# A nanobody on the helices of 4-carboxymuconolactone decarboxylase: reading an interface swap by swap

Target, 4-carboxymuconolactone decarboxylase (the chain shown may be one domain of it): MTEDEAHATLRARGRQEMREILGAPFTEAHDAATTPFTAPVAALVEEMAYASLWTRPHLDRKQRSLITLAMLCALNHPEELRIHLVAALNNGCTADEIREVFTHAVAYCGFPSAIDALRMAEAVLKEEGKL

Starting binder, a nanobody: QVQLQESGGGLVQPGGSLRLSCAASGRLKSSHLASWFRQAPGKEREFVATALWSAGYTFYADSVQGRFTVSRDNAKNTVYLQMNSLKPEDTAVYYCAIARMTSDSSENAYWGQGTQVTVSS

Computed backbone of the complex, before any changes:
Amino acid sequence: MTEDEAHATLRARGRQEMREILGAPFTEAHDAATTPFTAPVAALVEEMAYASLWTRPHLDRKQRSLITLAMLCALNHPEELRIHLVAALNNGCTADEIREVFTHAVAYCGFPSAIDALRMAEAVLKEEGKL
Amino acid sequence: QVQLQESGGGLVQPGGSLRLSCAASGRLKSSHLASWFRQAPGKEREFVATALWSAGYTFYADSVQGRFTVSRDNAKNTVYLQMNSLKPEDTAVYYCAIARMTSDSSENAYWGQGTQVTVSS
Repeated sequence: MTEDEAHATLRARGRQEMREILGAPFTEAHDAATTPFTAPVAALVEEMAYASLWTRPHLDRKQRSLITLAMLCALNHPEELRIHLVAALNNGCTADEIREVFTHAVAYCGFPSAIDALRMAEAVLKEEGKL
Repeated sequence: QVQLQESGGGLVQPGGSLRLSCAASGRLKSSHLASWFRQAPGKEREFVATALWSAGYTFYADSVQGRFTVSRDNAKNTVYLQMNSLKPEDTAVYYCAIARMTSDSSENAYWGQGTQVTVSS
């Protein structure tokens, strides 16, 4: 297997994982919007994050979603946080589990970041019928 | 059970601008993607732009990047496509589509009836 064939295999796997985690319409819109300028990073997202990290053993998709929410809260990435809140519900995370992630974040990320994330989560959860 | 109605199309000269609207009859959720597609006569439908309903995430086709902007008005349940620096190649019927982000198939989208945009001198 050539290096190019190996990357193509990982990208195909990563796109399939993205469809299952984020959804087919989201993945297709992301693919359709990729440009020559953004293509190298898009390929790394597919190969590394989705094909190689989300597929690792010992933590399932639900657990990985909760960890992802905590990191996005800590690093203050609200647009990505909104996407991953929806994905977390898709991966079987409950409203209570999501609340506990951001409650726990108070001690380690500080009140402003944790409260902002918690209020966003409340809005998304209510809109999705989970509260 | 979302019904979509596009408006704002018309005839415009090259370099001109138009703003398309897509009004949704049902309440849109955070998990909805709102997209614009276009189809020129004799060609396949092509992607133009999309936005996640309640987030700032937007995606654009390379051919419209920097010229078109998608936006939304949550209170009016409406998606907009601002088209600037229009070219004859932008001539097409423009369609609005709404899909759940996490759907297992894009074929489950709701579609509007389309609005004609013609760019001609």

## The site

Residues were numbered sequentially along each chain. The target's face was mostly helical, with a greasy centre formed by Leu22, Pro25, Phe26, Ala29, Ala33, Ile83 and Val86. Around it lay many acids: Glu28, Glu79, Glu80, Glu127 and Glu128. Arg19 and Arg82 were the basic exceptions.

In the starting binder, Leu33, Phe59 and Met101 covered the greasy centre, while Ser30 and Ser31 hydrogen-bonded to Glu127 and Glu128. Structures and outcomes alike were computed: a model judged how well each interface held together, and nothing was tested at the bench. Each variant was compared with the running best, which was replaced only when a variant was predicted to do better.

## The rim: Arg82, Glu79 and the last helix

The first variant was p.Ala55Ser + p.Asp104Thr + p.Ser106Thr. As far as binding the target went, it was predicted to be neutral, and the starting binder remained the running best. Binder residue 55, in CDR2, lay against target Arg82 before and after. In CDR3, residue 104 only grazed Ala24 in either form. Ser106 had hydrogen-bonded to Glu28; Thr106 rested against Pro25 and Glu28 instead. Serine and threonine are both small and carry a hydroxyl, which probably made that exchange a mild one.

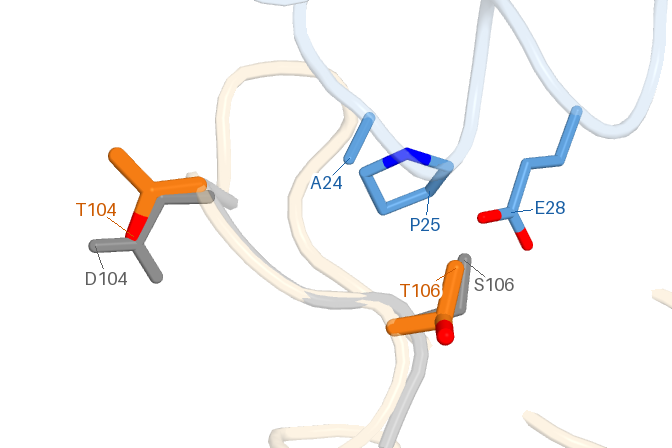
Close-up of p.Ser106Thr and p.Asp104Thr, with the old side chains gray, the new ones orange and target residues Ala24, Pro25 and Glu28 blue. Each close-up shows one of several predicted models, with close polar atoms joined by dashes; only those that persist from model to model count as bonds in the text.

Next, the binder was changed by p.Ser30Tyr + p.Leu52Asn. What followed for binding was a predicted impairment, so neither swap was kept. Ser30, in CDR1, had hydrogen-bonded to Glu127 through both its backbone and its side chain, and Leu52, in CDR2, had lain on Ile83. The model placed the variant too uncertainly for new contacts to be read. Polar asparagine was probably a poor partner for greasy Ile83, but the two swaps were not separated.

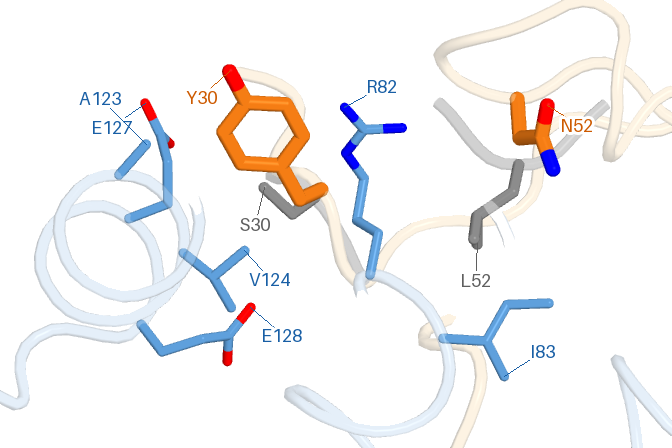
Close-up of p.Ser30Tyr and p.Leu52Asn beside target residues Arg82, Ile83, Ala123, Val124, Glu127 and Glu128.

With p.Ala55Ser + p.Arg100Asn, the binder was predicted to hold the target more firmly, and both swaps entered the running best. Ser55 kept its place against Arg82 and added a hydrogen bond to Glu79. Arg100, in CDR3, had formed a salt bridge with Glu128; Asn100 made only slight contact with Pro25. The contacts do not explain why giving up a salt bridge went with a gain. Ala55Ser had brought no gain in the first variant, which hints at Arg100Asn without proving it.

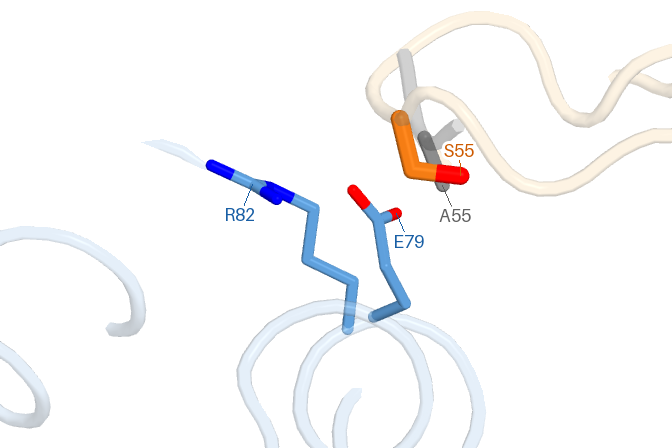
Close-up of p.Ala55Ser beside target residues Glu79 and Arg82.

## The far end of CDR3, and Ser31

The fourth variant was p.Thr102Ser + p.Ser106Gly, and its predicted binding was far weaker than that of the running best, which stood unchanged. Thr102 had touched Asn90, and Ser106 had hydrogen-bonded to Glu28. No trustworthy arrangement of the new residues emerged. Glycine has no side chain with which to engage Glu28, a likely part of the loss, although Thr102Ser may have contributed.

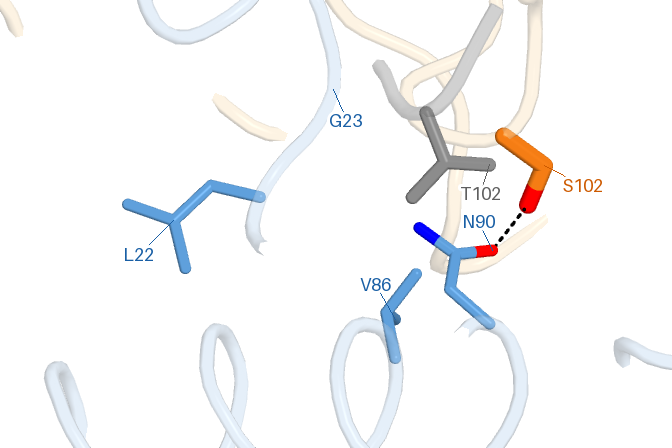
Close-up of p.Thr102Ser beside target residues Leu22, Gly23, Val86 and Asn90.

Predicted binding by the p.Asp104Thr + p.Ser106Thr variant resembled that of the running best, so these swaps were not carried forward. Asp104 had brushed Arg19 and Ala24; Thr104 brushed only Ala24. Thr106 gave up the hydrogen bond to Glu28 but settled against Ala24, Pro25 and Glu28. The bond from Ser55 to Glu79 also vanished. As in the first variant, this pair left the prediction level, perhaps because new packing offset lost polar contact.

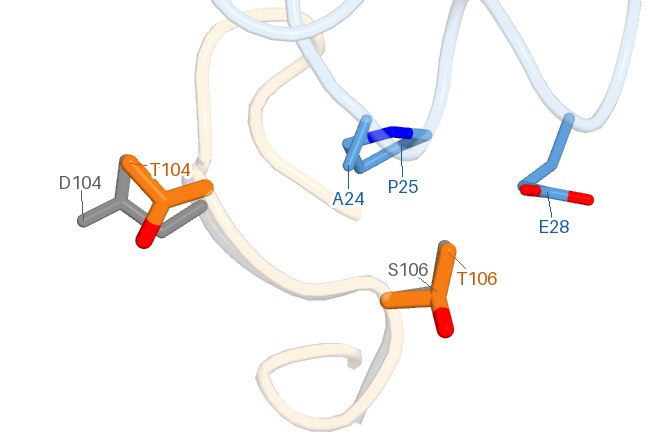
Close-up of p.Ser106Thr and p.Asp104Thr beside target residues Ala24, Pro25 and Glu28.

With p.Ser31Ala + p.Ser105Asp, the predicted hold of the binder on the target loosened greatly, and both swaps were dropped. Ser31, in CDR1, had lain against Val86 and bonded to Glu128 through both backbone and side chain. Ser105, in CDR3, had made only light contact with Ala24 and Pro25. The variant's own pose was unreliable. Alanine lacks the hydroxyl needed for the side-chain bond to Glu128, which probably hurt, but the new acid at 105 could share the blame.

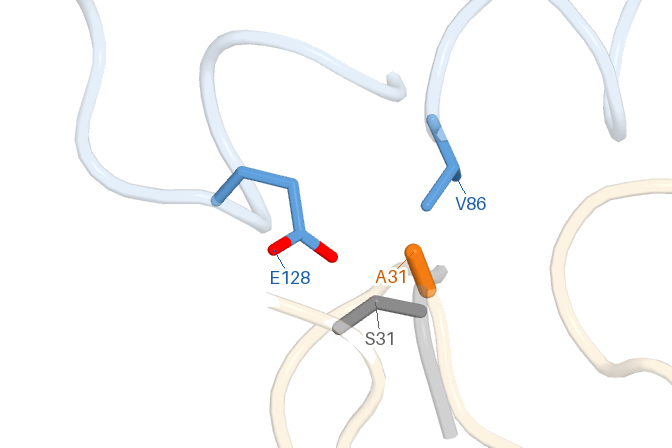
Close-up of p.Ser31Ala, laid onto the earlier design's pose, beside target residues Val86 and Glu128.

## CDR2 over the acidic helix

As far as binding the target went, p.Tyr57Arg + p.Ala99Gly + p.Asp104Thr was predicted to be beneficial, and all three swaps joined the running best. Tyr57, in CDR2, had touched Phe26, Glu79 and Ile83 and hydrogen-bonded to Glu79 and Glu80. Arg57 kept Ile83 and formed a salt bridge with Glu80. In CDR3, Gly99 touched Pro25 more lightly than Ala99 had, while residue 104 still just grazed Arg19 and Ala24.

Elsewhere, Leu52 gained Phe26, and Met101 gained Leu22 and a backbone bond with Gly23. Contacts of Ser55 and Gly56 with Glu79, and of Thr102 with Asn90, were lost. A positive side chain suits this acidic patch, so Tyr57Arg is a plausible contributor, though it was never tried alone.

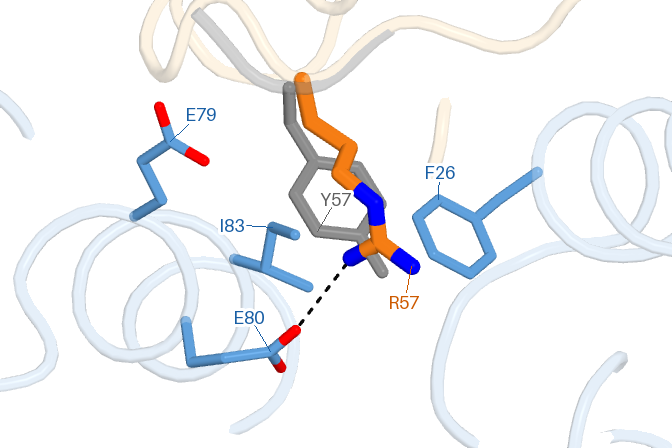
Close-up of p.Tyr57Arg beside target residues Phe26, Glu79, Glu80 and Ile83.

## The greasy centre: Leu33 and Met101

The binder was then changed by p.Leu33Met + p.Met101Ala. What followed for binding was a large predicted impairment, and the running best was retained. Leu33, in CDR1, had covered Pro25 and Phe26. Met101, in CDR3, had reached Leu22, Phe26, Ile83 and Val86, with backbone bonds to Gly23 and Asn90. The new contacts could not be read with confidence. Alanine is much smaller than methionine and would probably leave the greasy centre underfilled; the effect of Leu33Met alone stayed unknown.

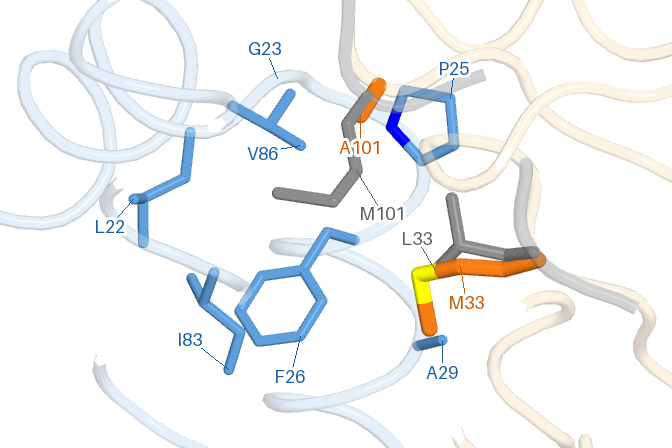
Close-up of p.Met101Ala and p.Leu33Met beside target residues Leu22, Gly23, Pro25, Phe26, Ala29, Ile83 and Val86.

With p.Leu33Ile + p.Thr104Leu, the binder was predicted to hold the target far less firmly, and neither swap was adopted. Yet Ile33 still covered Pro25 and Phe26, Leu104 now lay against Glu20, and Ser106 regained a hydrogen bond to Glu28. This contact list does not account for so large a drop. One possible factor is that greasy leucine met a charged glutamate at 104.

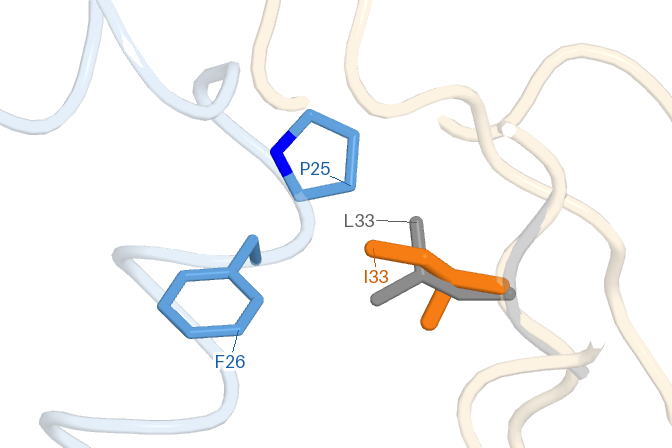
Close-up of p.Leu33Ile beside target residues Pro25 and Phe26.

It was the p.Ser30Pro + p.Thr104Leu variant whose binding was assessed next, and that binding was predicted to be far weaker than that of the running best, which again stayed put. Ser30 had touched Val124, bonded through its backbone to Glu127 and Glu128, and bonded through its side chain to Glu127. The replacement contacts were too uncertain to interpret. Proline has no hydroxyl to restore the side-chain bond, a probable cost. Thr104Leu had also been present in the previous failure, so it remained under suspicion.

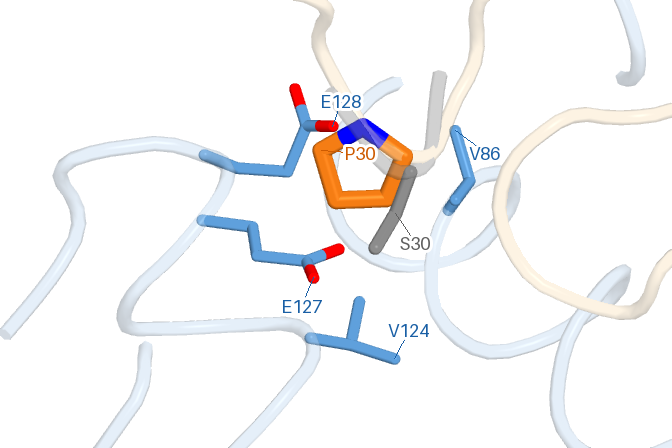
Close-up of p.Ser30Pro, laid onto the earlier design's pose, beside target residues Val86, Val124, Glu127 and Glu128.

## CDR2, from Phe59 back to Ser55

Predicted binding by the p.Ser55Phe + p.Phe59Tyr variant trailed that of the running best by a wide margin, and both swaps were set aside. Phe55 touched Glu79 as well as Arg82, and Tyr59 kept all of Phe59's neighbours: Phe26, Ala29, His30 and Ala33. Ser30 even gained a hydrogen bond to Arg82. The contacts therefore show no obvious fault. Tyrosine does bring a polar hydroxyl to a largely greasy patch, which may have been unwelcome.

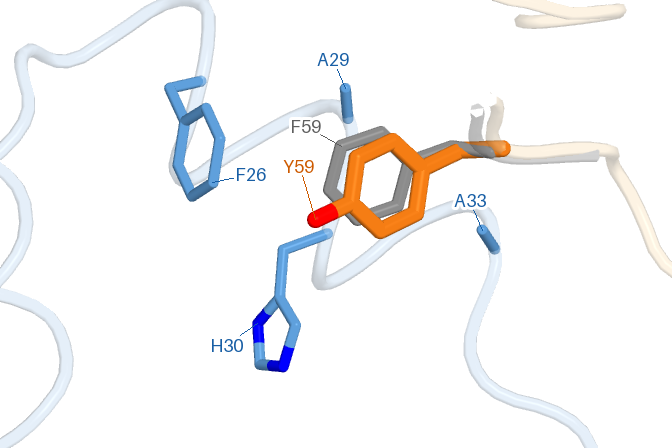
Close-up of p.Phe59Tyr beside target residues Phe26, Ala29, His30 and Ala33.

With p.Ser30Arg + p.Leu52Gly + p.Ser54Glu, the predicted hold of the binder on the target loosened greatly, leaving the running best intact. Leu52 had covered Phe26 and Ile83, Ser30 had engaged Val124, Glu127 and Glu128, and Ser54 had only skimmed Arg82 and Glu127. No dependable new pose was available. Glycine offers no side chain to Phe26 and Ile83, a likely loss. Arginine's charge should have suited the acids near position 30, yet it did not rescue the combination.

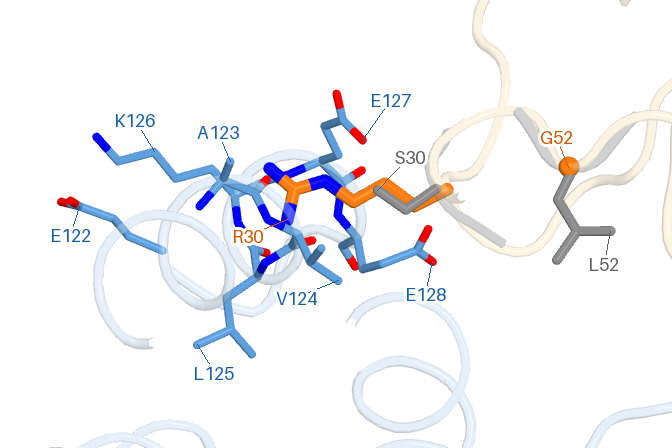
Close-up of p.Ser30Arg and p.Leu52Gly, laid onto the earlier design's pose, beside target residues Glu122 to Glu128.

As far as binding the target went, p.Ser55Lys + p.Ser103Glu + p.Ser105Val was predicted to be neutral, so the three serines stayed. Lys55 no longer lay along Arg82 but bonded to it through its backbone; two positive side chains would be expected to avoid each other. Glu103 preserved the backbone-to-backbone bond with Ala24. Val105 kept a light touch on Ala24 but lost Pro25, and Ser106 gained a hydrogen bond to Glu28.

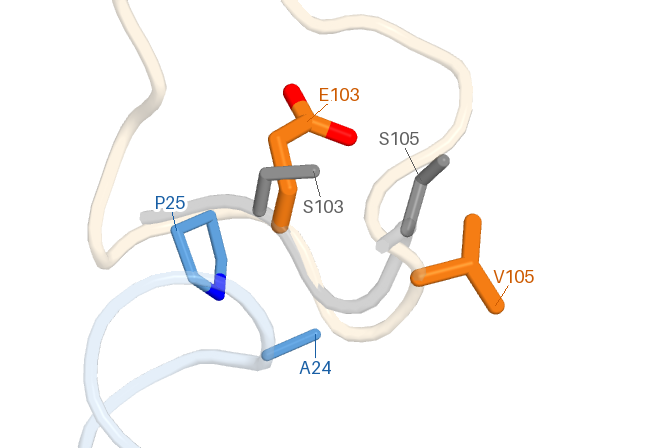
Close-up of p.Ser103Glu and p.Ser105Val beside target residues Ala24 and Pro25.

## Phe59 again, Leu52 again, and the end of CDR3

The binder was next changed by p.Phe59Ile + p.Asn100His. What followed for binding was a large predicted impairment, and the original residues were kept. Ile59 still met Ala29 and Ala33 but lost Phe26 and His30. His100 grazed Gly23 and Pro25, where Asn100 had grazed Pro25 alone. Isoleucine is smaller than phenylalanine and not aromatic, which probably explains part of the loss.

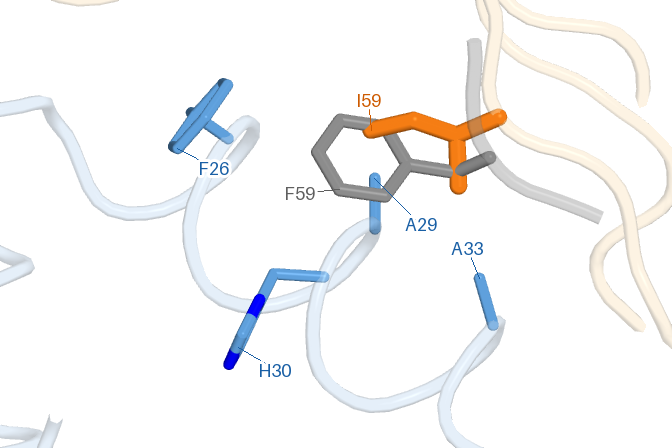
Close-up of p.Phe59Ile beside target residues Phe26, Ala29, His30 and Ala33.

With p.Ser31Gly + p.Leu52Tyr + p.Thr104Tyr, the binder was predicted to hold the target far less firmly, and nothing was carried forward. The swaps affected Ser31's bonds to Glu128, Leu52's cover over Phe26 and Ile83, and Thr104's slight contact with Arg19 and Ala24. The resulting pose was not reliable. Glycine, like alanine earlier, cannot supply the side-chain bond to Glu128, but the bulky tyrosines may have mattered too.

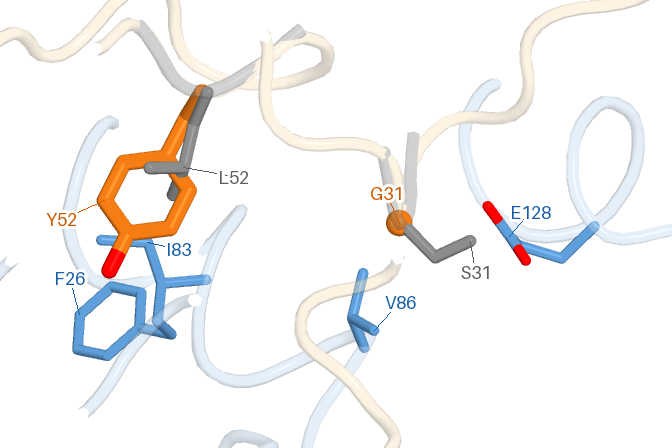
Close-up of p.Leu52Tyr and p.Ser31Gly, laid onto the earlier design's pose, beside target residues Phe26, Ile83, Val86 and Glu128.

It was then the p.Ser106Thr + p.Asn108Asp variant whose binding was assessed, and that binding was predicted to be stronger than that of the running best. Both swaps were accepted. Ser106 had by then only skimmed Ala24 and Glu28; Thr106 rested firmly against both, perhaps helped by its extra methyl group. Residue 108 made no steady contact with the target in either form, so any contribution from it remained unexplained.

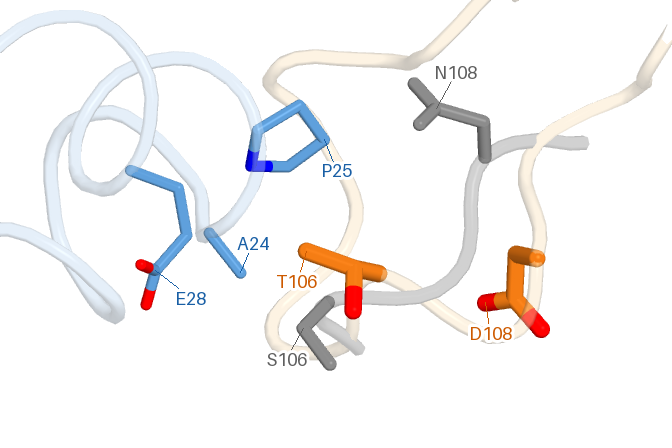
Close-up of p.Ser106Thr and p.Asn108Asp beside target residues Ala24, Pro25 and Glu28.

## The finished interface

This last variant was the overall best. It was predicted to bind far better than the start, with moderate confidence in the modelled interface. It combined p.Ala55Ser, p.Tyr57Arg, p.Ala99Gly, p.Arg100Asn, p.Asp104Thr, p.Ser106Thr and p.Asn108Asp.

Final binder: QVQLQESGGGLVQPGGSLRLSCAASGRLKSSHLASWFRQAPGKEREFVATALWSSGRTFYADSVQGRFTVSRDNAKNTVYLQMNSLKPEDTAVYYCAIGNMTSTSTEDAYWGQGTQVTVSS

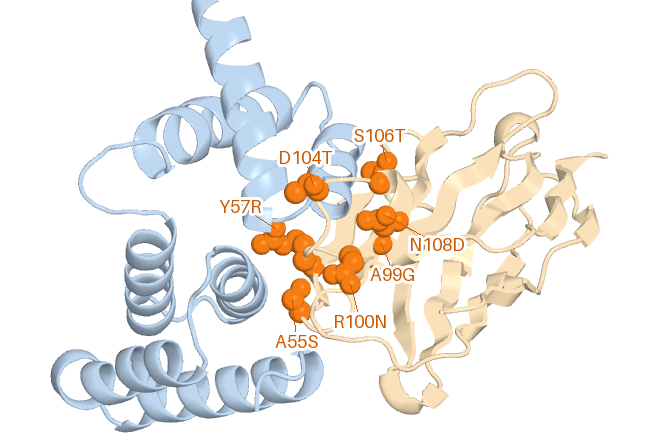
The whole final complex, with the target pale blue, the binder pale orange and the side chains that differ from the start shown as orange spheres.

## What this target wants from a binder

The predictions favored a greasy core ringed by small polar and positive groups. At the core, they favored keeping Leu33, Leu52, Phe59 and Met101 opposite Pro25, Phe26, Ile83 and their neighbours. Position 59 seemed to want an aromatic ring without a hydroxyl, and position 52 a medium-sized greasy side chain: asparagine, glycine and tyrosine all appeared in losing variants.

Along Glu127 and Glu128, the predictions favored serine at 30 and 31. Every replacement tried there accompanied a loss, though always with a partner swap. Over Glu80, arginine at 57 looked well matched by charge. Position 55 accepted serine, and lysine in one neutral combination.

In CDR3, threonine at 106 was neutral or better in company, whereas glycine there accompanied a large loss. Threonine at 104 was tolerated, while leucine and tyrosine appeared only in failures. Asparagine at 100 belonged to a winning pair, for reasons the contacts leave open. The predictions advise against hollowing out the core, stripping hydroxyls from CDR1 and placing bulk at 104, with the caution that no swap was ever tested alone.